The target is an archaeal DUF2769 domain-containing protein.

Target sequence: MDKKEAVKLCMCGKCPSYIECKEEIAFCLSTTGKSKCIKEEKGCLCPGCPVHEKMGFKHVYYCMRGNEKDQYAKK

Starting minibinder sequence: GPPGRHLPGMSEAELRRRIAPFPGLSVEWVRRYRRRVRRLIREAERDPEYSARYRRDLREQLVNAEVFLEYRERLAAN

The predicted pose of the binder on its target:
Amino acid sequence: MDKKEAVKLCMCGKCPSYIECKEEIAFCLSTTGKSKCIKEEKGCLCPGCPVHEKMGFKHVYYCMRGNEKDQYAKK
Amino acid sequence: GPPGRHLPGMSEAELRRRIAPFPGLSVEWVRRYRRRVRRLIREAERDPEYSARYRRDLREQLVNAEVFLEYRERLAAN
């Protein structure tokens, strides 16, 4: 899935944790990376996000904790 | 209808906190979310790569979804 398509489907902009600060969304993608602005985990919509499901992702809070690989490494 | 699993005894503050993640989302969307979260929890129980923290996060998100759906069911009954 390319980034442009992911941004169209992404739920980050509707997420309670999201802070608008001119960052591209789809923080779960390795090309996007963690947010520099989101500071508090107030809930996560990723399990219901089409990008998350299509990519077969398992984790949550990519905006704070990093992408899927990063989160497996930080057990 | 009879009260659900979560709303009896829940404070207004906890209710607001638990439903806050889903503003403007439909009951159907949250039902799919709950179904997906339940599946992820089952998978995490069998996968040593998931930490206790991530399993706990999934369970919290499940409770949030269940509370939201009970809340919306209560509103529809009125």

All structures and outcomes described here are computational predictions, not measurements.

## Variant 1: L25R/R36I

Does L25R/R36I make the starting design a better or a worse binder?

Result: A far worse binder, by prediction. In the starting design, which serves as the baseline, loop residue L25 rests against target L45. R36, in helix 2, hydrogen-bonds to target H52 and the backbone of P47 and F57. The variant cannot be placed reliably on the target, and neither mutation can be blamed alone.

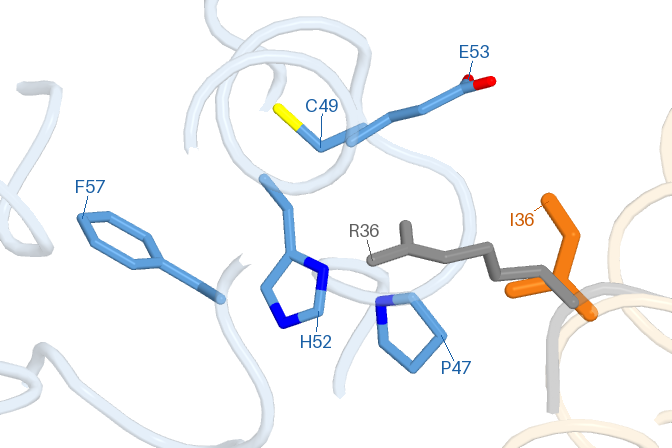
R36I, with the old side chain in gray, the new one in orange, and target P47, H52, E53 and F57 in blue. Here and below, any dashes link polar atoms that lie close in one sampled model; only those that persist from model to model count as bonds in the text.

## Variant 2: D47K

If D47K is made, does binding suffer?

Result: No, predicted binding holds steady. Neither aspartate nor lysine at this loop position keeps a consistent contact with the target. Elsewhere, binder E49 loses its salt bridge to target K75, while binder P21 meets target G43. The baseline stays.

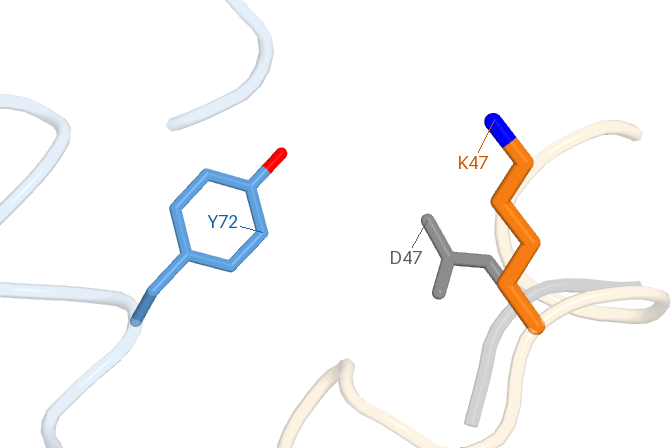
D47K beside target Y72.

## Variant 3: E49R

What is the impact of E49R on binding strength?

Result: Computed binding strength is essentially unaffected. The loop glutamate pairs with target K75, whereas arginine lies against target Y72. The new contact may offset the lost salt bridge. The mutation is not kept.

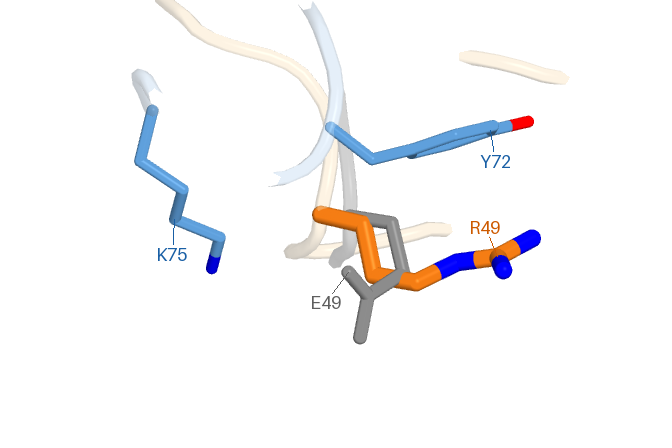
E49R with target Y72 and K75.

## Variant 4: Q61Y

Is Q61Y affinity-enhancing, affinity-reducing or neutral?

Result: Affinity-reducing, as modelled. Binder Q61, in helix 3, only grazes target C44, P47, V60 and Y61. The new tyrosine sits against C44, V60 and Y61 and hydrogen-bonds to the last. These added contacts do not explain the decline, and the baseline keeps glutamine.

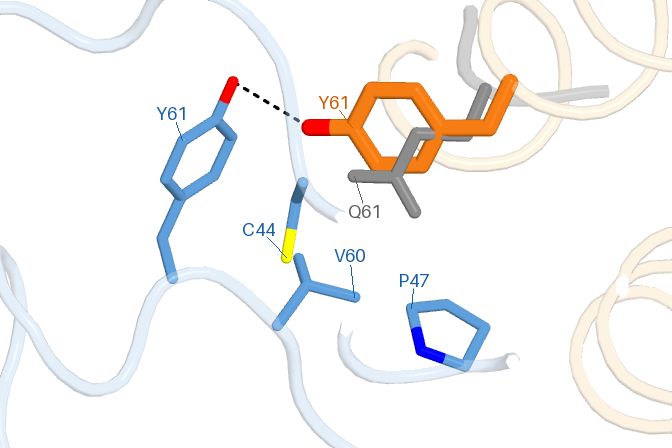
Q61Y among target C44, P47, V60 and Y61.

## Variant 5: Y33I

Does Y33I make the binder stickier?

Result: No, it is predicted to be far less sticky. Binder Y33, in helix 2, hydrogen-bonds to the backbone of target C44 and covers L45, P47 and G48. With isoleucine, no dependable binding arrangement emerges. A shorter, branched side chain with no polar tip probably cannot do the same job.

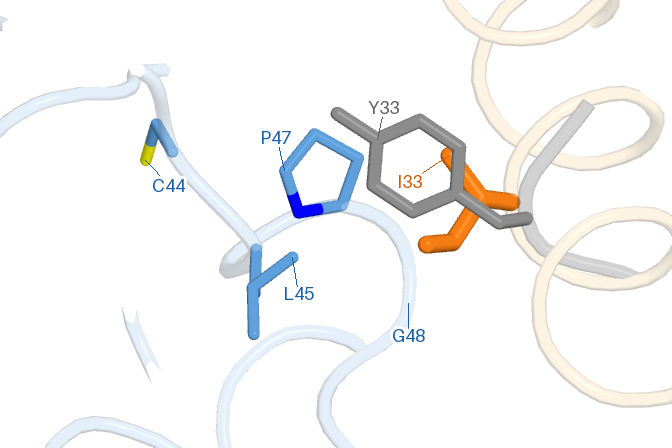
Y33I with target C44, L45, P47 and G48.

## Variant 6: R36V

Is R36V preferred over the baseline for engaging the target?

Result: No, neither is predicted to bind better. Valine keeps the contact with target P47 but gives up arginine's hydrogen bonds and its contact with target E53. Binder R32 forms a salt bridge with E53, which may compensate. Arginine thus appears replaceable here, though the baseline retains it.

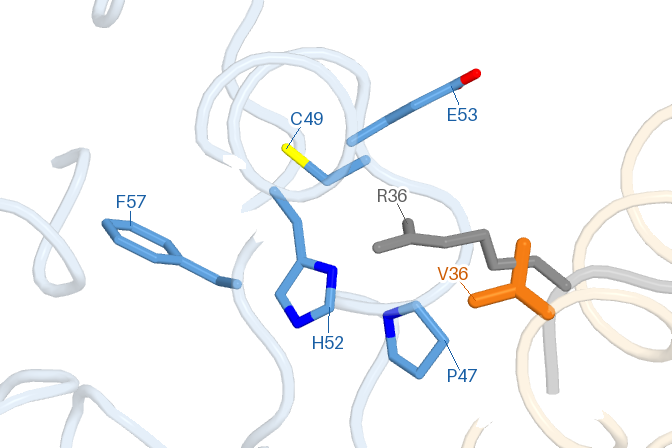
R36V with target P47, H52, E53 and F57.

## Variant 7: W29L

Does W29L yield a better or a worse binder?

Result: A much worse binder in the prediction. Binder W29, in helix 2, spreads across target M11, L45 and G48. The leucine variant has no trustworthy position on the target. Leucine is also hydrophobic, so this nonpolar patch probably needs the breadth of the tryptophan ring.

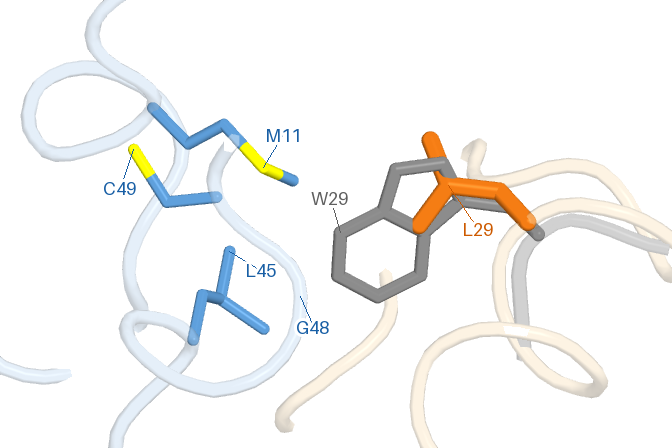
W29L with target M11, L45 and G48.

## Variant 8: Y33L

Does binding suffer with Y33L?

Result: Yes, modelled binding suffers. Leucine still touches target P47 and G48, but loses L45 and the hydrogen bond to the C44 backbone. Binder L40 also loses contact with target P47 and K58. As with isoleucine, hydrophobicity alone seems insufficient at position 33.

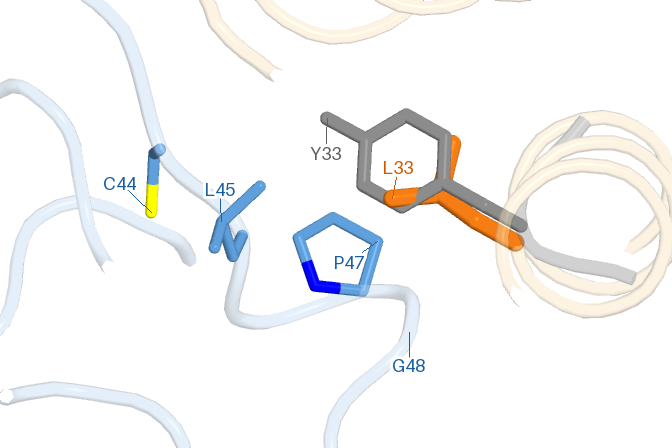
Y33L with target C44, L45, P47 and G48.

## Variant 9: Y33R/Y50F

How does Y33R/Y50F affect binding strength?

Result: Predicted strength is about the same. Arginine preserves the hydrogen bond to the target's C44 backbone and the contacts with L45 and G48. In the binder's loop, F50 keeps tyrosine's contact with target K58 and adds H59 and Y72. A long hydrogen-bond donor may be what position 33 needs, although Y50F could be masking a cost. Neither mutation is kept.

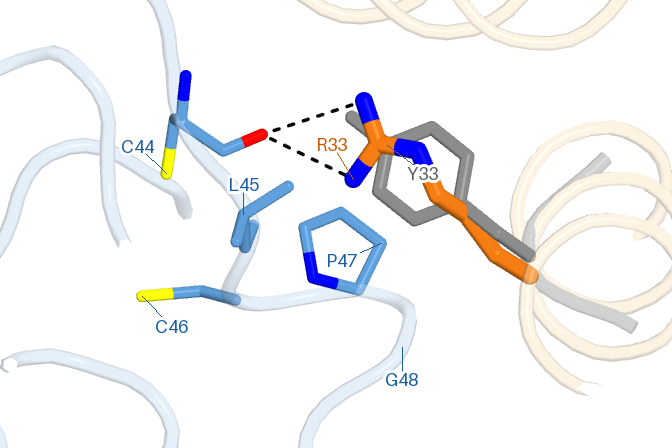
Y33R with target C44, L45, P47 and G48.

## Variant 10: Y33I/Y54L

Does Y33I/Y54L count as affinity-enhancing, affinity-reducing or neutral?

Result: It is computed to be affinity-reducing. Binder I33 touches only target G48, with no bond to C44, and binder W29 loses target L45 and G48. In helix 3, L54 keeps tyrosine's contact with target H59 and adds K58. Y33I is the likely cause, given its effect alone, though the decline is milder here.

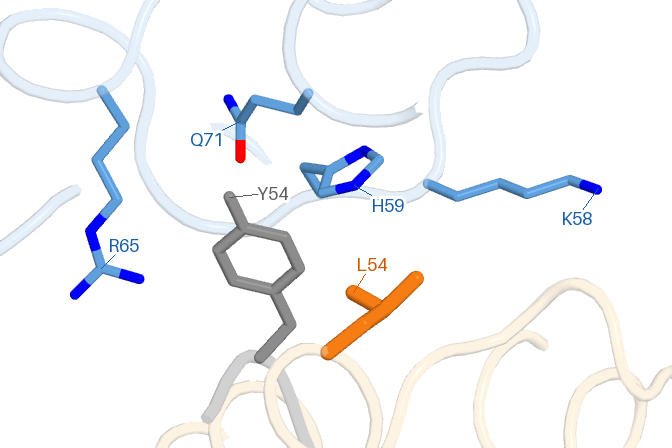
Y54L with target K58, H59, R65 and Q71.

## Variant 11: L40A

Is the binder stickier with L40A?

Result: No, it is expected to be less sticky. Binder L40 reaches from helix 2 to target P47 and K58, while alanine makes no lasting contact. Binder R36 also loses its hydrogen bonds to target P47, H52 and F57. Leucine's bulk may both fill space and help seat the helix.

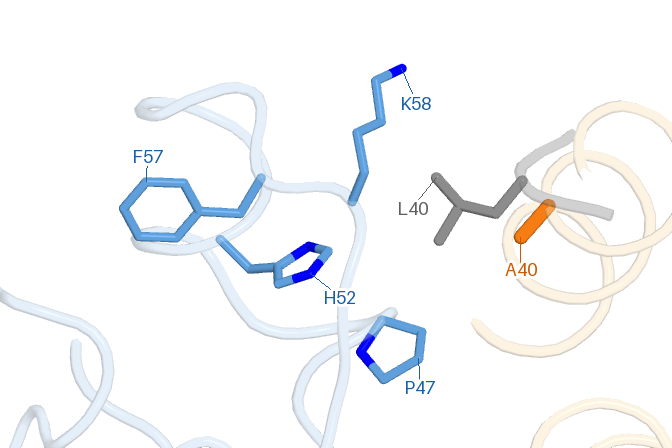
L40A with target P47, H52, F57 and K58.

## Variant 12: R36E/L40P

Does R36E/L40P engage the target better than the baseline?

Result: No, the baseline is predicted to bind far better. R36 and L40 both contact target P47 in the baseline, but the variant gives no credible complex. Proline may disrupt helix 2, and glutamate may repel target E53. The two effects cannot be separated.

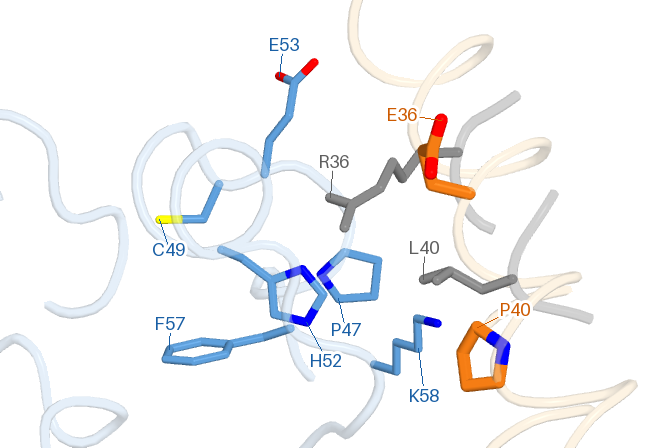
R36E/L40P with target P47, H52, E53, F57 and K58.

## Variant 13: R36Q/L40G

Is R36Q/L40G a better or a worse binder?

Result: A worse binder, as computed. Glutamine merely brushes target P47 and E53, without arginine's hydrogen bonds, and glycine loses leucine's hold on target P47 and K58. New bonds from binder R32 to target G48 and E53 apparently fall short of compensating. The outcome echoes L40A, although either mutation may contribute.

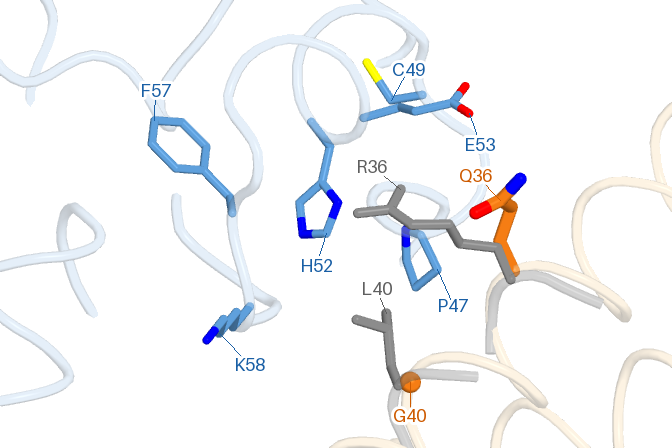
R36Q/L40G with target P47, H52, E53, F57 and K58.

## Variant 14: E49D

If E49D is made, does binding suffer?

Result: No, predicted binding improves. Aspartate keeps the salt bridge to target K75 and adds a contact with target Y72. The shorter acid may let the loop engage both, where glutamate meets only K75 and arginine only Y72. E49D joins the baseline.

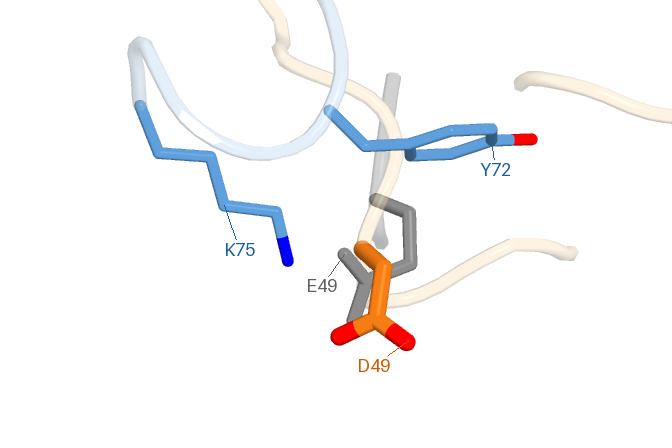
E49D with target Y72 and K75.

## Variant 15: R36F

What does R36F do to binding strength?

Result: Modelled binding strength falls sharply. Arginine lies along target P47, H52 and E53 and supplies hydrogen bonds, while the variant's placement is too uncertain to describe. Since valine is tolerated without those bonds, the likelier problem is fitting a broad, rigid ring into this site.

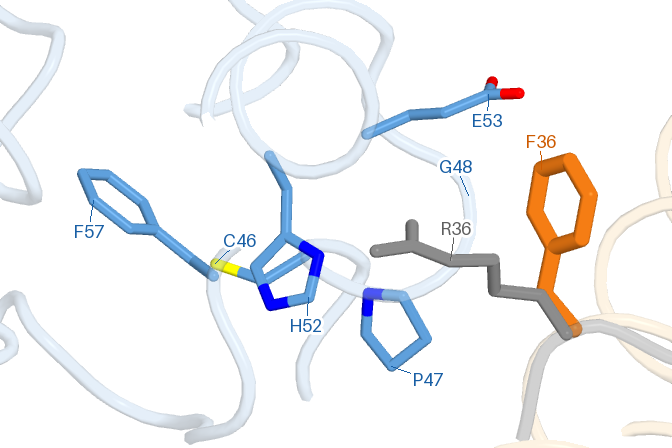
R36F with target P47, H52, E53 and F57.

## Variant 16: D47I/S51Q

Is D47I/S51Q affinity-enhancing, affinity-reducing or neutral?

Result: Affinity-enhancing, by prediction. In this baseline, binder D47 hydrogen-bonds to target Y72, and isoleucine replaces that bond with nonpolar contact. Binder S51 has no regular partner, but the longer glutamine bonds to the backbone of target Q71 and touches A73. Binder D49 also gains a backbone-to-backbone hydrogen bond with A73, although binder Y54 loses target H59. The loop seems to fit this stretch more closely. Both mutations are carried forward, with their separate shares unknown.

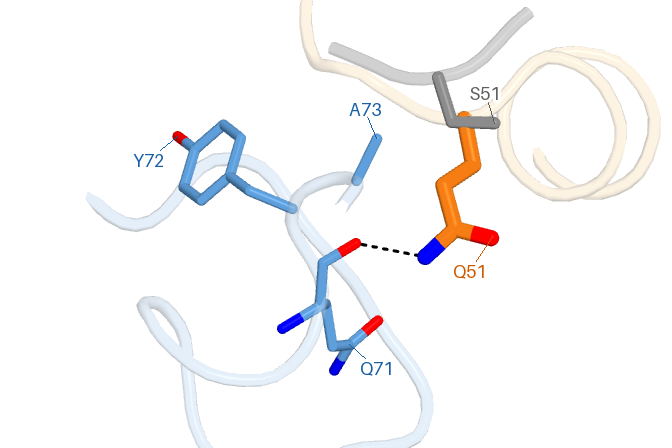
S51Q with target Q71, Y72 and A73.

## Variant 17: W29M/Q51M

Does W29M/Q51M make the binder stickier?

Result: No, it is far less sticky in the prediction. Binder M29 only skims target M11, losing tryptophan's coverage of L45 and G48. Binder M51 meets target H59 in place of Q71 and A73, and binder I47 and D49 both lose target Y72. The outcome agrees with W29L, but both sites may contribute. The baseline stays.

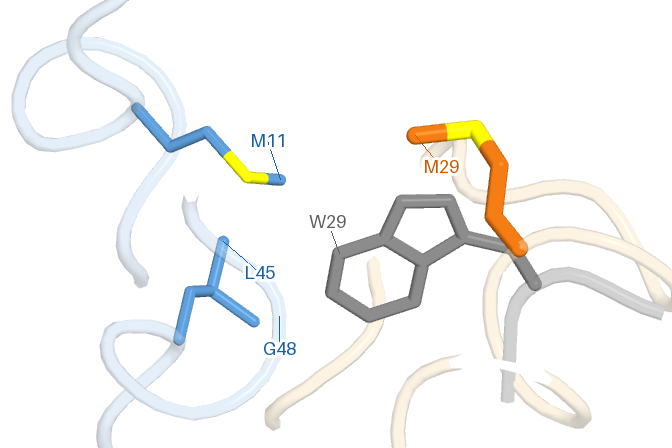
W29M with target M11, L45 and G48.

## Variant 18: A20F/Q61I

Is A20F/Q61I preferred over the baseline?

Result: No, their computed binding is comparable. In helix 1, A20 scarcely reaches target P16, while phenylalanine leans on P16 and K42. Binder I61 trades glutamine's glancing contacts for a firmer one with target V60. The extra contacts bring no evident net benefit, and neither mutation is kept.

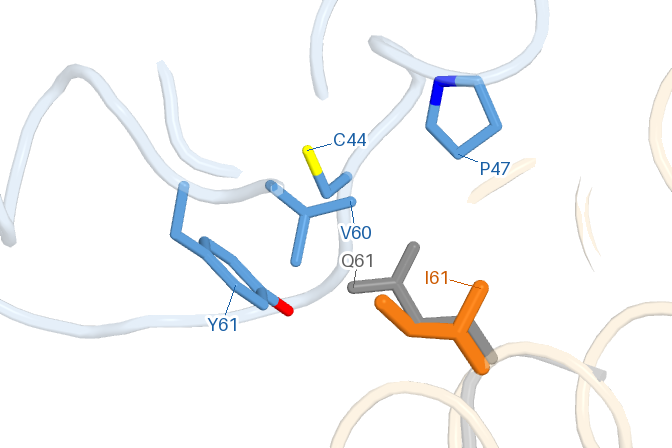
Q61I with target C44, P47, V60 and Y61.

## Variant 19: Q61M

Does binding suffer with Q61M?

Result: No, binding is predicted to improve. Where glutamine only grazes target C44, V60 and Y61, methionine settles against P47 and V60. Binder I47 also gains target K58. A flexible, nonpolar chain may suit this spot because it spans P47 and V60, which neither tyrosine nor isoleucine does. Q61M is kept.

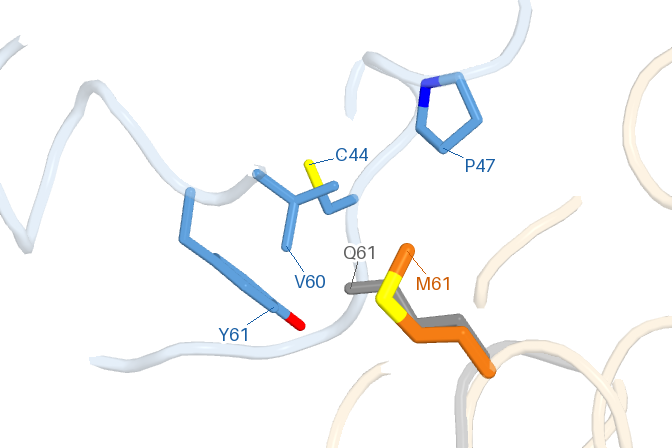
Q61M with target C44, P47, V60 and Y61.

## The final design

The best design carries D47I/E49D/S51Q/Q61M. It is predicted to bind far better than the start, and its interface is modelled with confidence.

Final sequence: GPPGRHLPGMSEAELRRRIAPFPGLSVEWVRRYRRRVRRLIREAERIPDYQARYRRDLREMLVNAEVFLEYRERLAAN

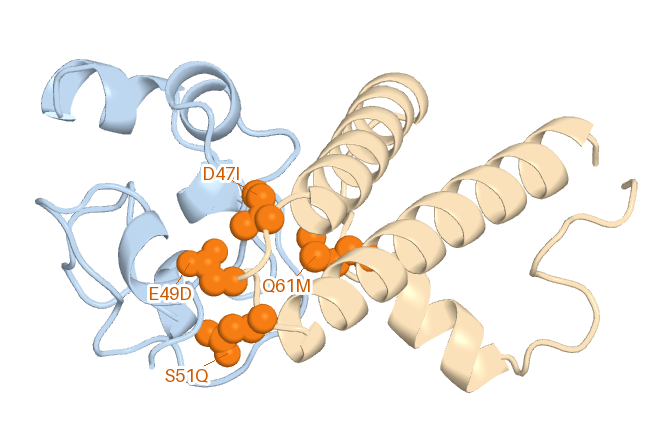
The final complex, with the target in pale blue, the binder in pale orange and the side chains of D47I/E49D/S51Q/Q61M as orange spheres.

## What does this target want from a binder?

The predictions favor a helix laid against the target's C44 to G48 loop. On the binder, that means a broad tryptophan at 29, a long side chain at 33 that can hydrogen-bond to the target's C44 backbone, and leucine's bulk at 40. Position 36 accepts arginine or valine. From helix 3, methionine at 61 adds nonpolar contact with target P47 and V60.

They also favor a binder loop that follows target Q71 to A73, with a short acid at 49 and the pairing of isoleucine at 47 with glutamine at 51. Salt bridges from binder E43 and D57 to target K58 and R65, respectively, appear in both the starting and final designs, though neither binder residue is tested.

The predictions argue against smaller side chains at binder positions 29 and 40, leucine or isoleucine at 33, phenylalanine at 36 and tyrosine at 61. L25R/R36I and R36E/L40P are also best avoided, although the evidence covers them only as pairs.